# A nanobody against a DUF4878 domain-containing protein

The surface that this nanobody covered on its target, a DUF4878 domain-containing protein, combined greasy side chains from helices and strands with loops rich in charged residues.

Target sequence: MKHLVICSLVLLFISCSQTKNLSPAETATIVAKSFFTKDEPVLKKHTTAEGYSSLITVQNMMPDSDKVIEVEILDEAIDKEIAWVKYKTTYDGKPGVFKLVKDNGQWMVTSKGPRERGPF

Starting nanobody: EVQLLESGGGEVQPGGSLRLSCAASGFDFEEYLMSWYRQAPGKQREWVSTIDLMGDTGYAESVKGRFTISRDNAKNTLYLQMSSLRAEDTAVYYCAAFGFDPSDPEIKVYWGQGTLVTVKP

Predicted structure:
């Protein structure tokens, strides 16, 4: 009884903090996973209009899959209202980089130029 | 230099079978999403089938159950096994390779020159 109450309080604190203010790395993980699962509502929620448009174009070329894609965050760099997240997935194993912008207190994956790699 | 060279096209009777091949060079074949497209005379190029990096496949509704896409990464070759062929399958068939990175807005796309498949009336 007492151990269940302590676990519930800890989970509430962690849940409240994480659900309101996701880090760039947490946002990138959500975007990568929702891209491969074709979860368009979640993808749209965490991307700018430009970022969503770019990702949907690529996603539409992909067949459906029930395979689980693992996402690994390799590095994160935050400079004021811009962030960069280096990641890789089990899909191809190649490092990619997301550019993120902070919009109304929320990090969102946005489009980047093909040569734009941030600090990486 | 990137090259995609289709082969295996020809004339076939309705109900017949053909196997198309696409020999690829000049890029890391196994890192590319591979597709077949076709273009009948006077029509737009249409998607036929795709196989991704993990071997998952997709098919246009018009070819499901009749066509099978496969790849051999050791031979850098894409295949399309076509069976139960119909007159409506008559087209030039194109191999396409898509290099993609979800974080890169530029999608590298390479096209072959095509191989003609004719299903006799």
């Amino acid at each position: 009884m007492k151990h269940l109450v302590i676990c519930s309080l800890v989970l509430l604190f962690i849940s409240c903090s994480q659900t309101k203010n996701l880090s760039p790395a947490e946002t990138a993980t959500i975007v990568a996973k929702s891209f491969f699962t074709k979860d368009e509502p979640v993808l749209k929620k965490h991307t700018t209009a430009e970022g969503y448009s770019s990702l949907i174009t690529v996603q539409n070329m992909m067949p459906d899959s029930d395979k689980v894609i693992e996402v690994e965050i390799l590095d994160e760099a935050i400079d004021k209202e811009i962030a960069w997240v280096k990641y890789k997935t089990t899909y191809d194993g190649k490092p990619g980089v997301f550019k993120l912008v902070k919009d109304n207190g929320q990090w969102m994956v946005t489009s980047k130029g093909p040569r734009e790699r941030g600090p990486f | 230099e990137v090259q995609l060279l289709e082969s295996g096209g020809g004339e076939v009777q309705p109900g017949g079978s053909l196997r198309l091949s696409c020999a690829a060079s000049g890029f890391d074949f196994e890192e590319y999403l591979m597709s077949w497209y076709r273009q009948a005379p006077g029509k737009q190029r249409e998607w036929v089938s795709t196989i991704d990096l993990m071997g998952d496949t997709g098919y246009a509704e018009s070819v499901k159950g009749r066509f099978t896409i496969s790849r051999d990464n050791a031979k850098n070759t894409l295949y399309l096994q076509m069976s139960s062929l119909r007159a409506e399958d008559t087209a030039v068939y194109y191999c396409a390779a898509f290099g993609f990175d979800p974080s890169d807005p530029e999608i590298k796309v390479y096209w072959g020159q095509g191989t003609l498949v004719t299903v006799k009336p």

All structures and binding effects described here were computed, and confirming them would take experiments. Each mutant was compared with the parent sequence, meaning the best design up to that point. Mutations always refer to the nanobody, which is numbered sequentially rather than by an antibody scheme.

## The binding loops around target Tyr91 and Phe98

The first mutant combined L53Y in CDR2, where leucine lay against target Tyr91 and Asp92, with P102F in CDR3, where proline met target Phe35. It was predicted to bind more weakly. No reliable binding geometry emerged, although either new ring might have crowded the interface.

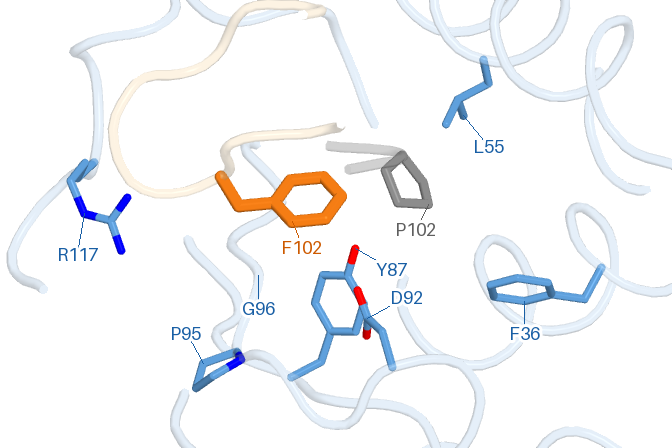
P102F overlaid on the parent's pose near target Phe36, Leu55 and Tyr87, with the old side chain gray, the new one orange and target residues blue. These views use one predicted model apiece and draw its polar contacts as dashes; the discussion ignores those that don't recur across predictions.

D52I changed an aspartate beside target Pro63 and Tyr91, while S103L changed a serine that touched target Tyr87, Val97 and Phe98 and hydrogen-bonded to Val97 and Lys112. Predicted affinity fell, and the complex was uncertain. Leucine cannot make serine's side-chain hydrogen bond, but neither mutation could be blamed individually.

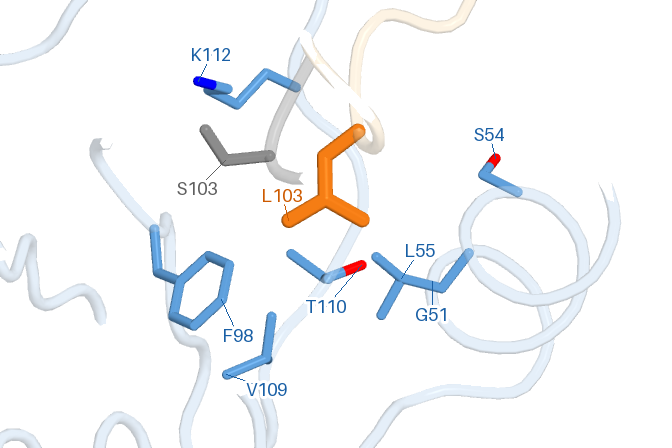
S103L beside target Leu55, Phe98 and Lys112.

E31D shortened the CDR1 glutamate that formed a salt bridge with target Lys94, and D104T replaced an aspartate that grazed target Lys112 and Pro114. The pair was predicted to be damaging. Without a dependable structure, shorter reach and lost charge remained only possible explanations.

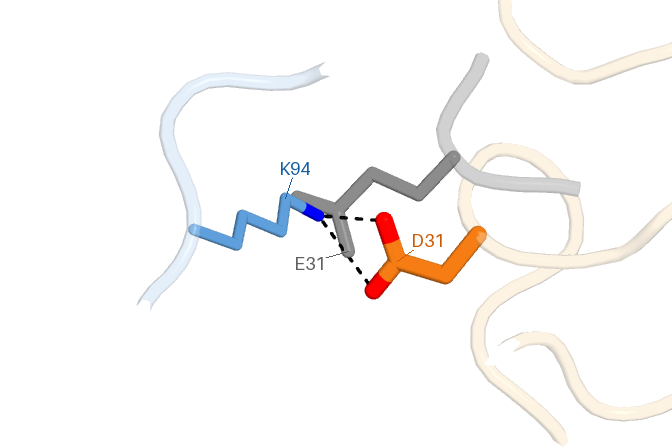
E31D beside target Lys94.

Next came M54L, at a methionine touching target Lys67, Ile69 and Tyr91, together with S103G, at the serine bonded to target Val97 and Lys112. Predicted affinity rose, and this mutant became the parent sequence. Leu54 kept target Lys67 and Tyr91, whereas Gly103 only brushed target Phe98 and Lys112. These sparser contacts did not explain the gain.

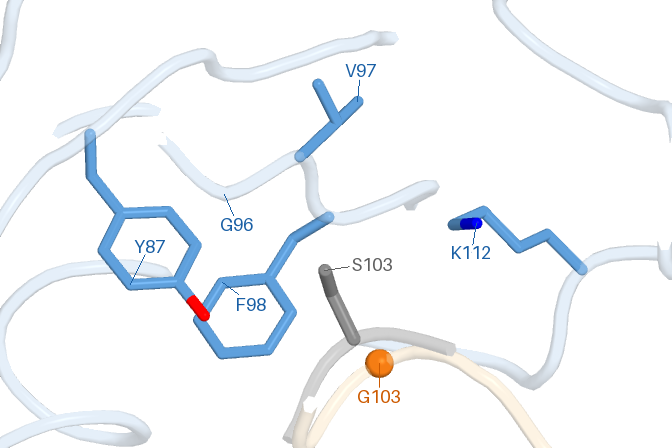
S103G among target Tyr87, Val97, Phe98 and Lys112.

## Along the target's Met61 to Lys67 stretch

L33V trimmed a CDR1 leucine that rested on target Met62. The mutant was predicted to bind far more weakly and could not be placed with confidence. In this parent sequence, the interface may have depended on leucine's longer reach.

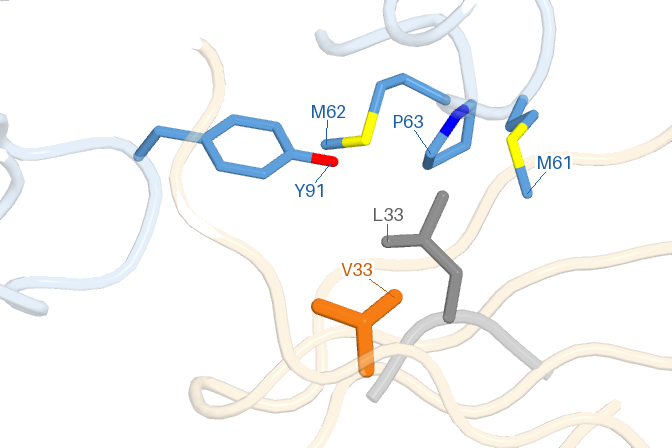
L33V near target Met61, Met62, Pro63 and Tyr91.

D56G removed a side chain that hydrogen-bonded to target Ser65 and paired with Lys67, though close to the like charge of Asp66. It came with D101Y, at a residue that skimmed target Val58. Predicted affinity fell sharply, leaving no trustworthy geometry. Lost polar contacts, added bulk or both could have been responsible.

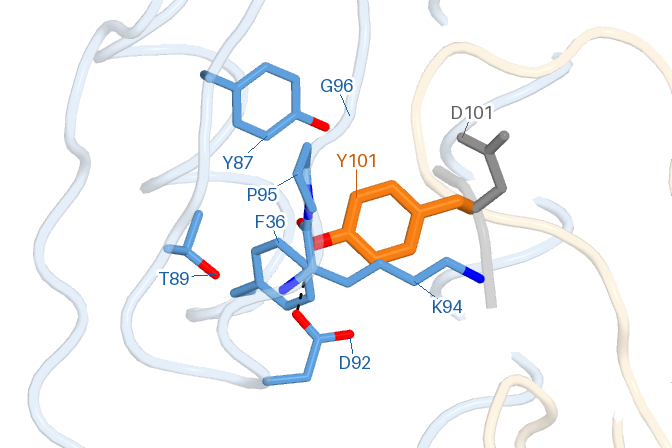
D101Y with target Phe36, Tyr87 and Asp92.

D56N neutralized the same partner of target Lys67, and F98L replaced a nanobody ring lying on target Met61. The combination was predicted to be damaging. Asn56 touched target Pro63 and Ser65 without the former salt bridge or hydrogen bond, a plausible cost. Leu98 still reached target Met61, but nanobody Ile107 no longer did.

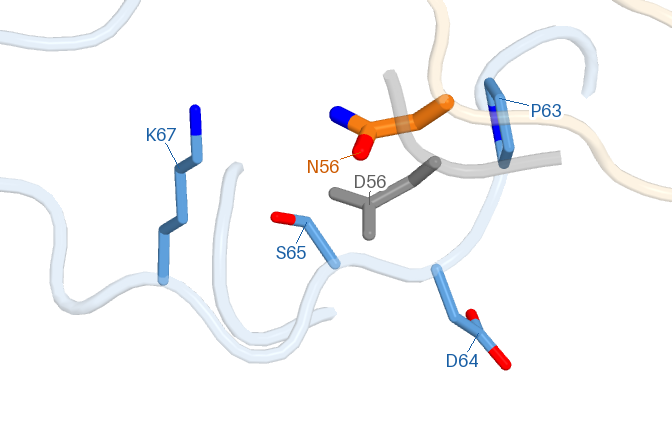
D56N beside target Pro63, Asp64, Ser65 and Lys67.

## The charged rim and its neighbours

E31Q, L53R and L54Q altered the glutamate paired with target Lys94 and the leucines covering target Tyr91, Asp92 and Lys67. Predicted affinity dropped steeply. The new contacts were unresolved, but giving up a salt bridge while making greasy positions polar probably suited this patch poorly.

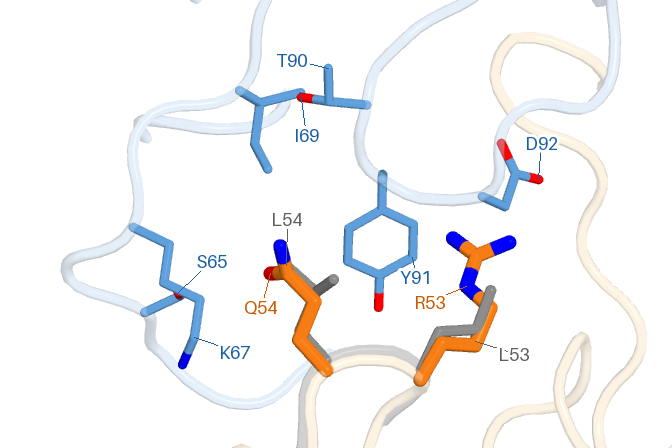
L54Q and L53R overlaid on the parent's pose near target Lys67, Tyr91 and Asp92.

L33V, at the contact with target Met62, was then paired with E106T, at a glutamate lying against target Pro114. This mutant was predicted to bind much more weakly, again without a settled position. Since L33V alone had behaved similarly, the result said little about E106T.

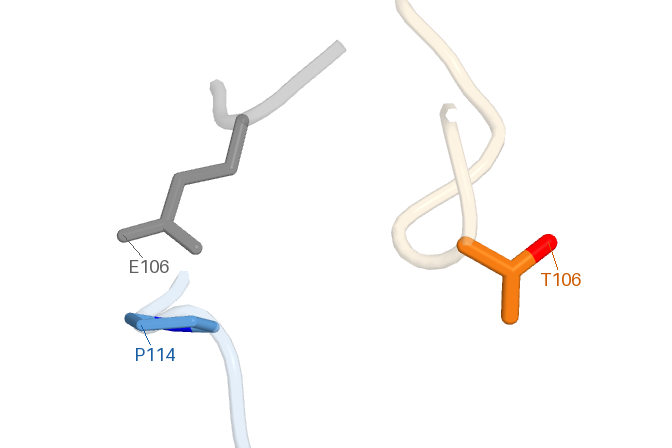
E106T overlaid on the parent's pose beside target Pro114.

D56G, G58R and E106K changed, respectively, the partner of target Ser65 and Lys67, a glycine just reaching target Pro63, and the contact with target Pro114. Together they were predicted to be severely damaging. No credible arrangement was found, though the shift toward positive charge may have been unwelcome on a lysine-rich surface.

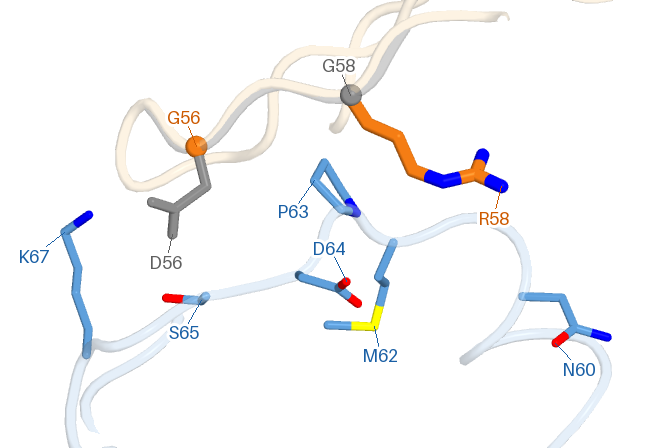
D56G and G58R overlaid on the parent's pose near target Pro63, Ser65 and Lys67.

## CDR3 and the target's hydrophobic patch

P102L replaced the proline that touched target Phe35. The mutant was predicted to bind more tightly and became the parent sequence. Leu102 reached target Phe35, Phe36, Leu55, Tyr87 and Phe98. Filling this largely aromatic pocket apparently outweighed the contacts that nanobody Phe100 lost with target Phe36 and Tyr91.

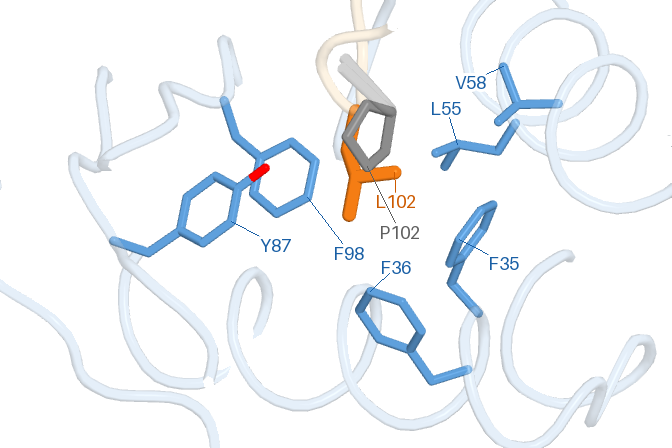
P102L among target Phe35, Phe36, Leu55, Tyr87 and Phe98.

L33V, at the leucine on target Met62, was combined with P105M, at a proline then resting on target Ser111. Predicted affinity rose, and both mutations were carried forward. Val33 made only glancing contacts, while Met105 spread across target Gly51, Ser54, Leu55, Thr110 and Ser111, and nanobody Asp104 gained a salt bridge to target Lys112. A better-anchored CDR3 may have made Leu33 dispensable, although P105M was never tested alone.

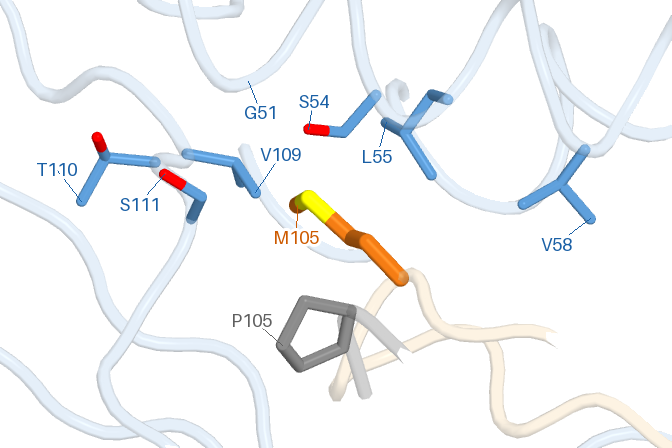
P105M near target Ser54, Leu55 and Ser111, with the old nanobody overlaid on the new pose.

E31D, L102W and M105L changed the partner of target Lys94, the leucine in the aromatic pocket and the methionine spanning target Gly51 to Ser111. The mutant was predicted to bind more weakly. Asp31 kept its salt bridge. Trp102 hydrogen-bonded to target Asp92 but left Ala32, Tyr87 and Phe98, and Leu105 retained only target Leu55. A poorer fit in CDR3 seemed the likelier cause.

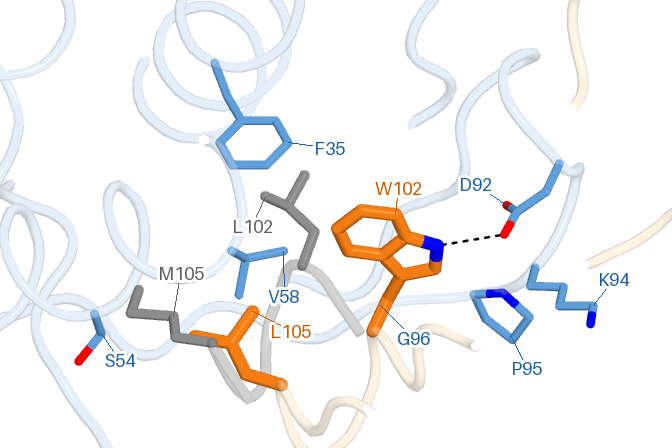
L102W and M105L with target Phe35, Ser54, Val58 and Asp92.

D52L replaced an aspartate that touched target Pro63 and hydrogen-bonded to Tyr91. With it came L102M, at the leucine against target Ala32, Phe35, Tyr87 and Phe98, and G103S, at a glycine whose backbone bonded to target Tyr87. The set was predicted to be advantageous and entered the parent sequence.

The nanobody shifted on the target. Leu52 lay against target Tyr91, Met102 added target Phe36, and the restored Ser103 hydrogen-bonded to target Tyr87, Val97 and Lys112. Nanobody Tyr37, in the framework, gained hydrogen bonds to target Asp64, while some CDR2 packing was lost. The benefit may have come from this rearrangement as a whole.

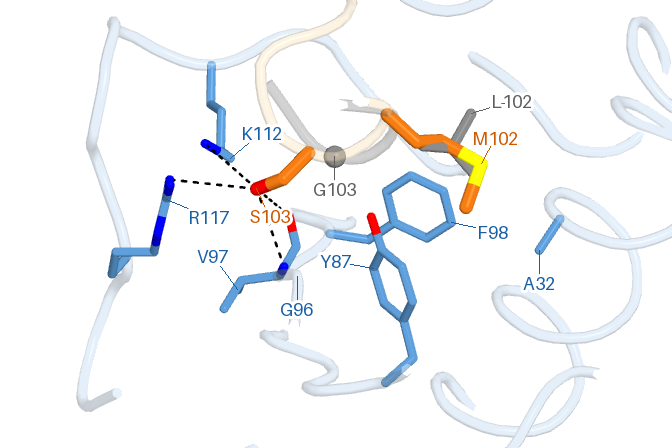
L102M and G103S among target Ala32, Tyr87, Val97, Phe98 and Lys112.

## The flanks of CDR2 and the length of CDR3

T50M replaced a threonine bonded to the backbone of target Asp64, and F100Y added a hydroxyl to a ring surrounded by target Phe35, Phe36, Val58, Met62 and Tyr91. Predicted affinity fell greatly. Tyr100 kept those neighbours, whereas Met50 moved to target Ser65 and Lys67, and nanobody Tyr37 lost a hydrogen bond to target Asp64. Either disturbing that polar network or burying a hydroxyl could have been costly.

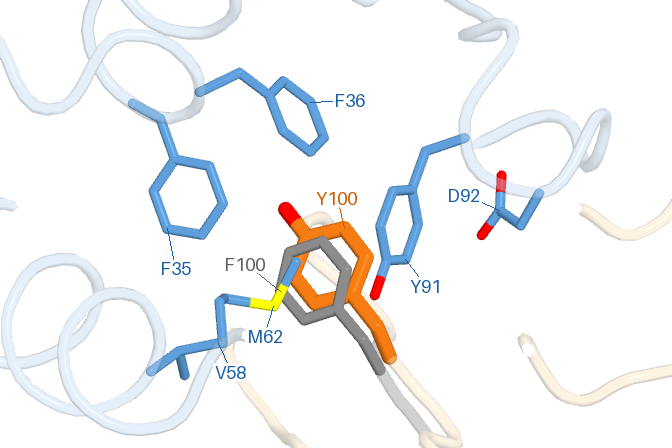
F100Y among target Phe35, Phe36, Val58, Met62 and Tyr91.

I107V shortened an isoleucine that sat against target Val58, Met61 and Met62. The mutant was predicted to bind far more weakly. Val107 kept the first two but missed Met62, suggesting that a single carbon mattered for close packing here.

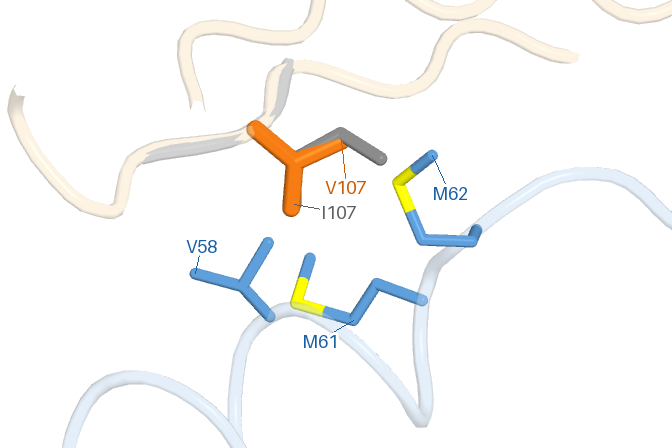
I107V beside target Val58, Met61 and Met62.

G58R put arginine in place of a glycine that lightly contacted target Asp66 and Lys67. It was predicted to be highly damaging. Arg58 found no stable partner, and nanobody Tyr37 lost its hydrogen bonds to target Asp64. The bulky side chain may have displaced this target loop from the framework.

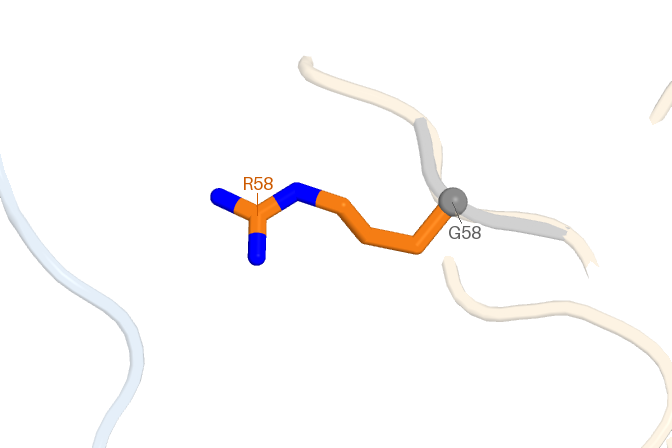
G58R with the old nanobody overlaid on the new pose and no target residue near enough to draw.

M102L changed the methionine in the aromatic pocket, while D104T removed an aspartate that paired with target Lys112 and bonded to the backbone of Arg115. Predicted affinity fell sharply. Leu102 touched target Phe36, Tyr87 and Gly96, Thr104 met target Pro114, and nanobody Ser103 lost its bonds to target Tyr87 and Val97. Because leucine had served earlier at 102, the lost aspartate was a reasonable suspect, but the two effects were not separated.

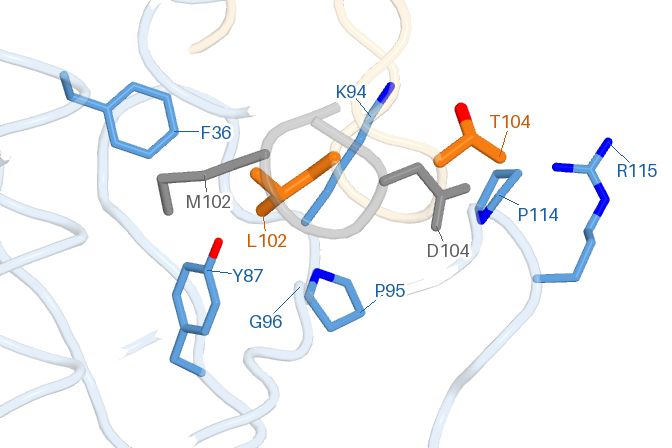
M102L and D104T with target Phe36, Tyr87, Gly96 and Pro114.

## The whole interface

The best design was the parent sequence established by D52L, L102M and G103S. It differed from the start by L33V, D52L, M54L, P102M and P105M, and was predicted to bind far more tightly.

Final nanobody: EVQLLESGGGEVQPGGSLRLSCAASGFDFEEYVMSWYRQAPGKQREWVSTILLLGDTGYAESVKGRFTISRDNAKNTLYLQMSSLRAEDTAVYYCAAFGFDMSDMEIKVYWGQGTLVTVKP

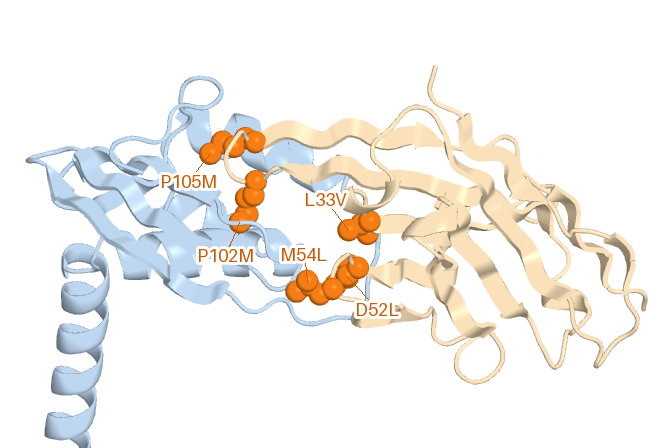
The final complex, with the target pale blue, the nanobody pale orange and side chains that differ from the start shown as orange spheres.

The predictions favored a hydrophobic CDR3: phenylalanine at 100, a flexible aliphatic chain at 102 in the target's aromatic pocket, methionine at 105 against target Leu55, and isoleucine at 107 reaching target Met62. Around this core they favored polar partners, with Ser103 and Asp104 engaging target Lys112, Glu31 facing target Lys94, and Tyr37, Trp47 and Thr50 holding target Asp64. Leucines at 52 to 54 covered the target from Thr90 to Gly93.

The clearest things to avoid were valine at 107 and arginine at 58, while valine at 33 was tolerated only once CDR3 packed more extensively. Aromatic rings at 102, added positive charge and loss of the aspartates at 56 or 104 were also disfavored, though that evidence came mostly from combined mutations.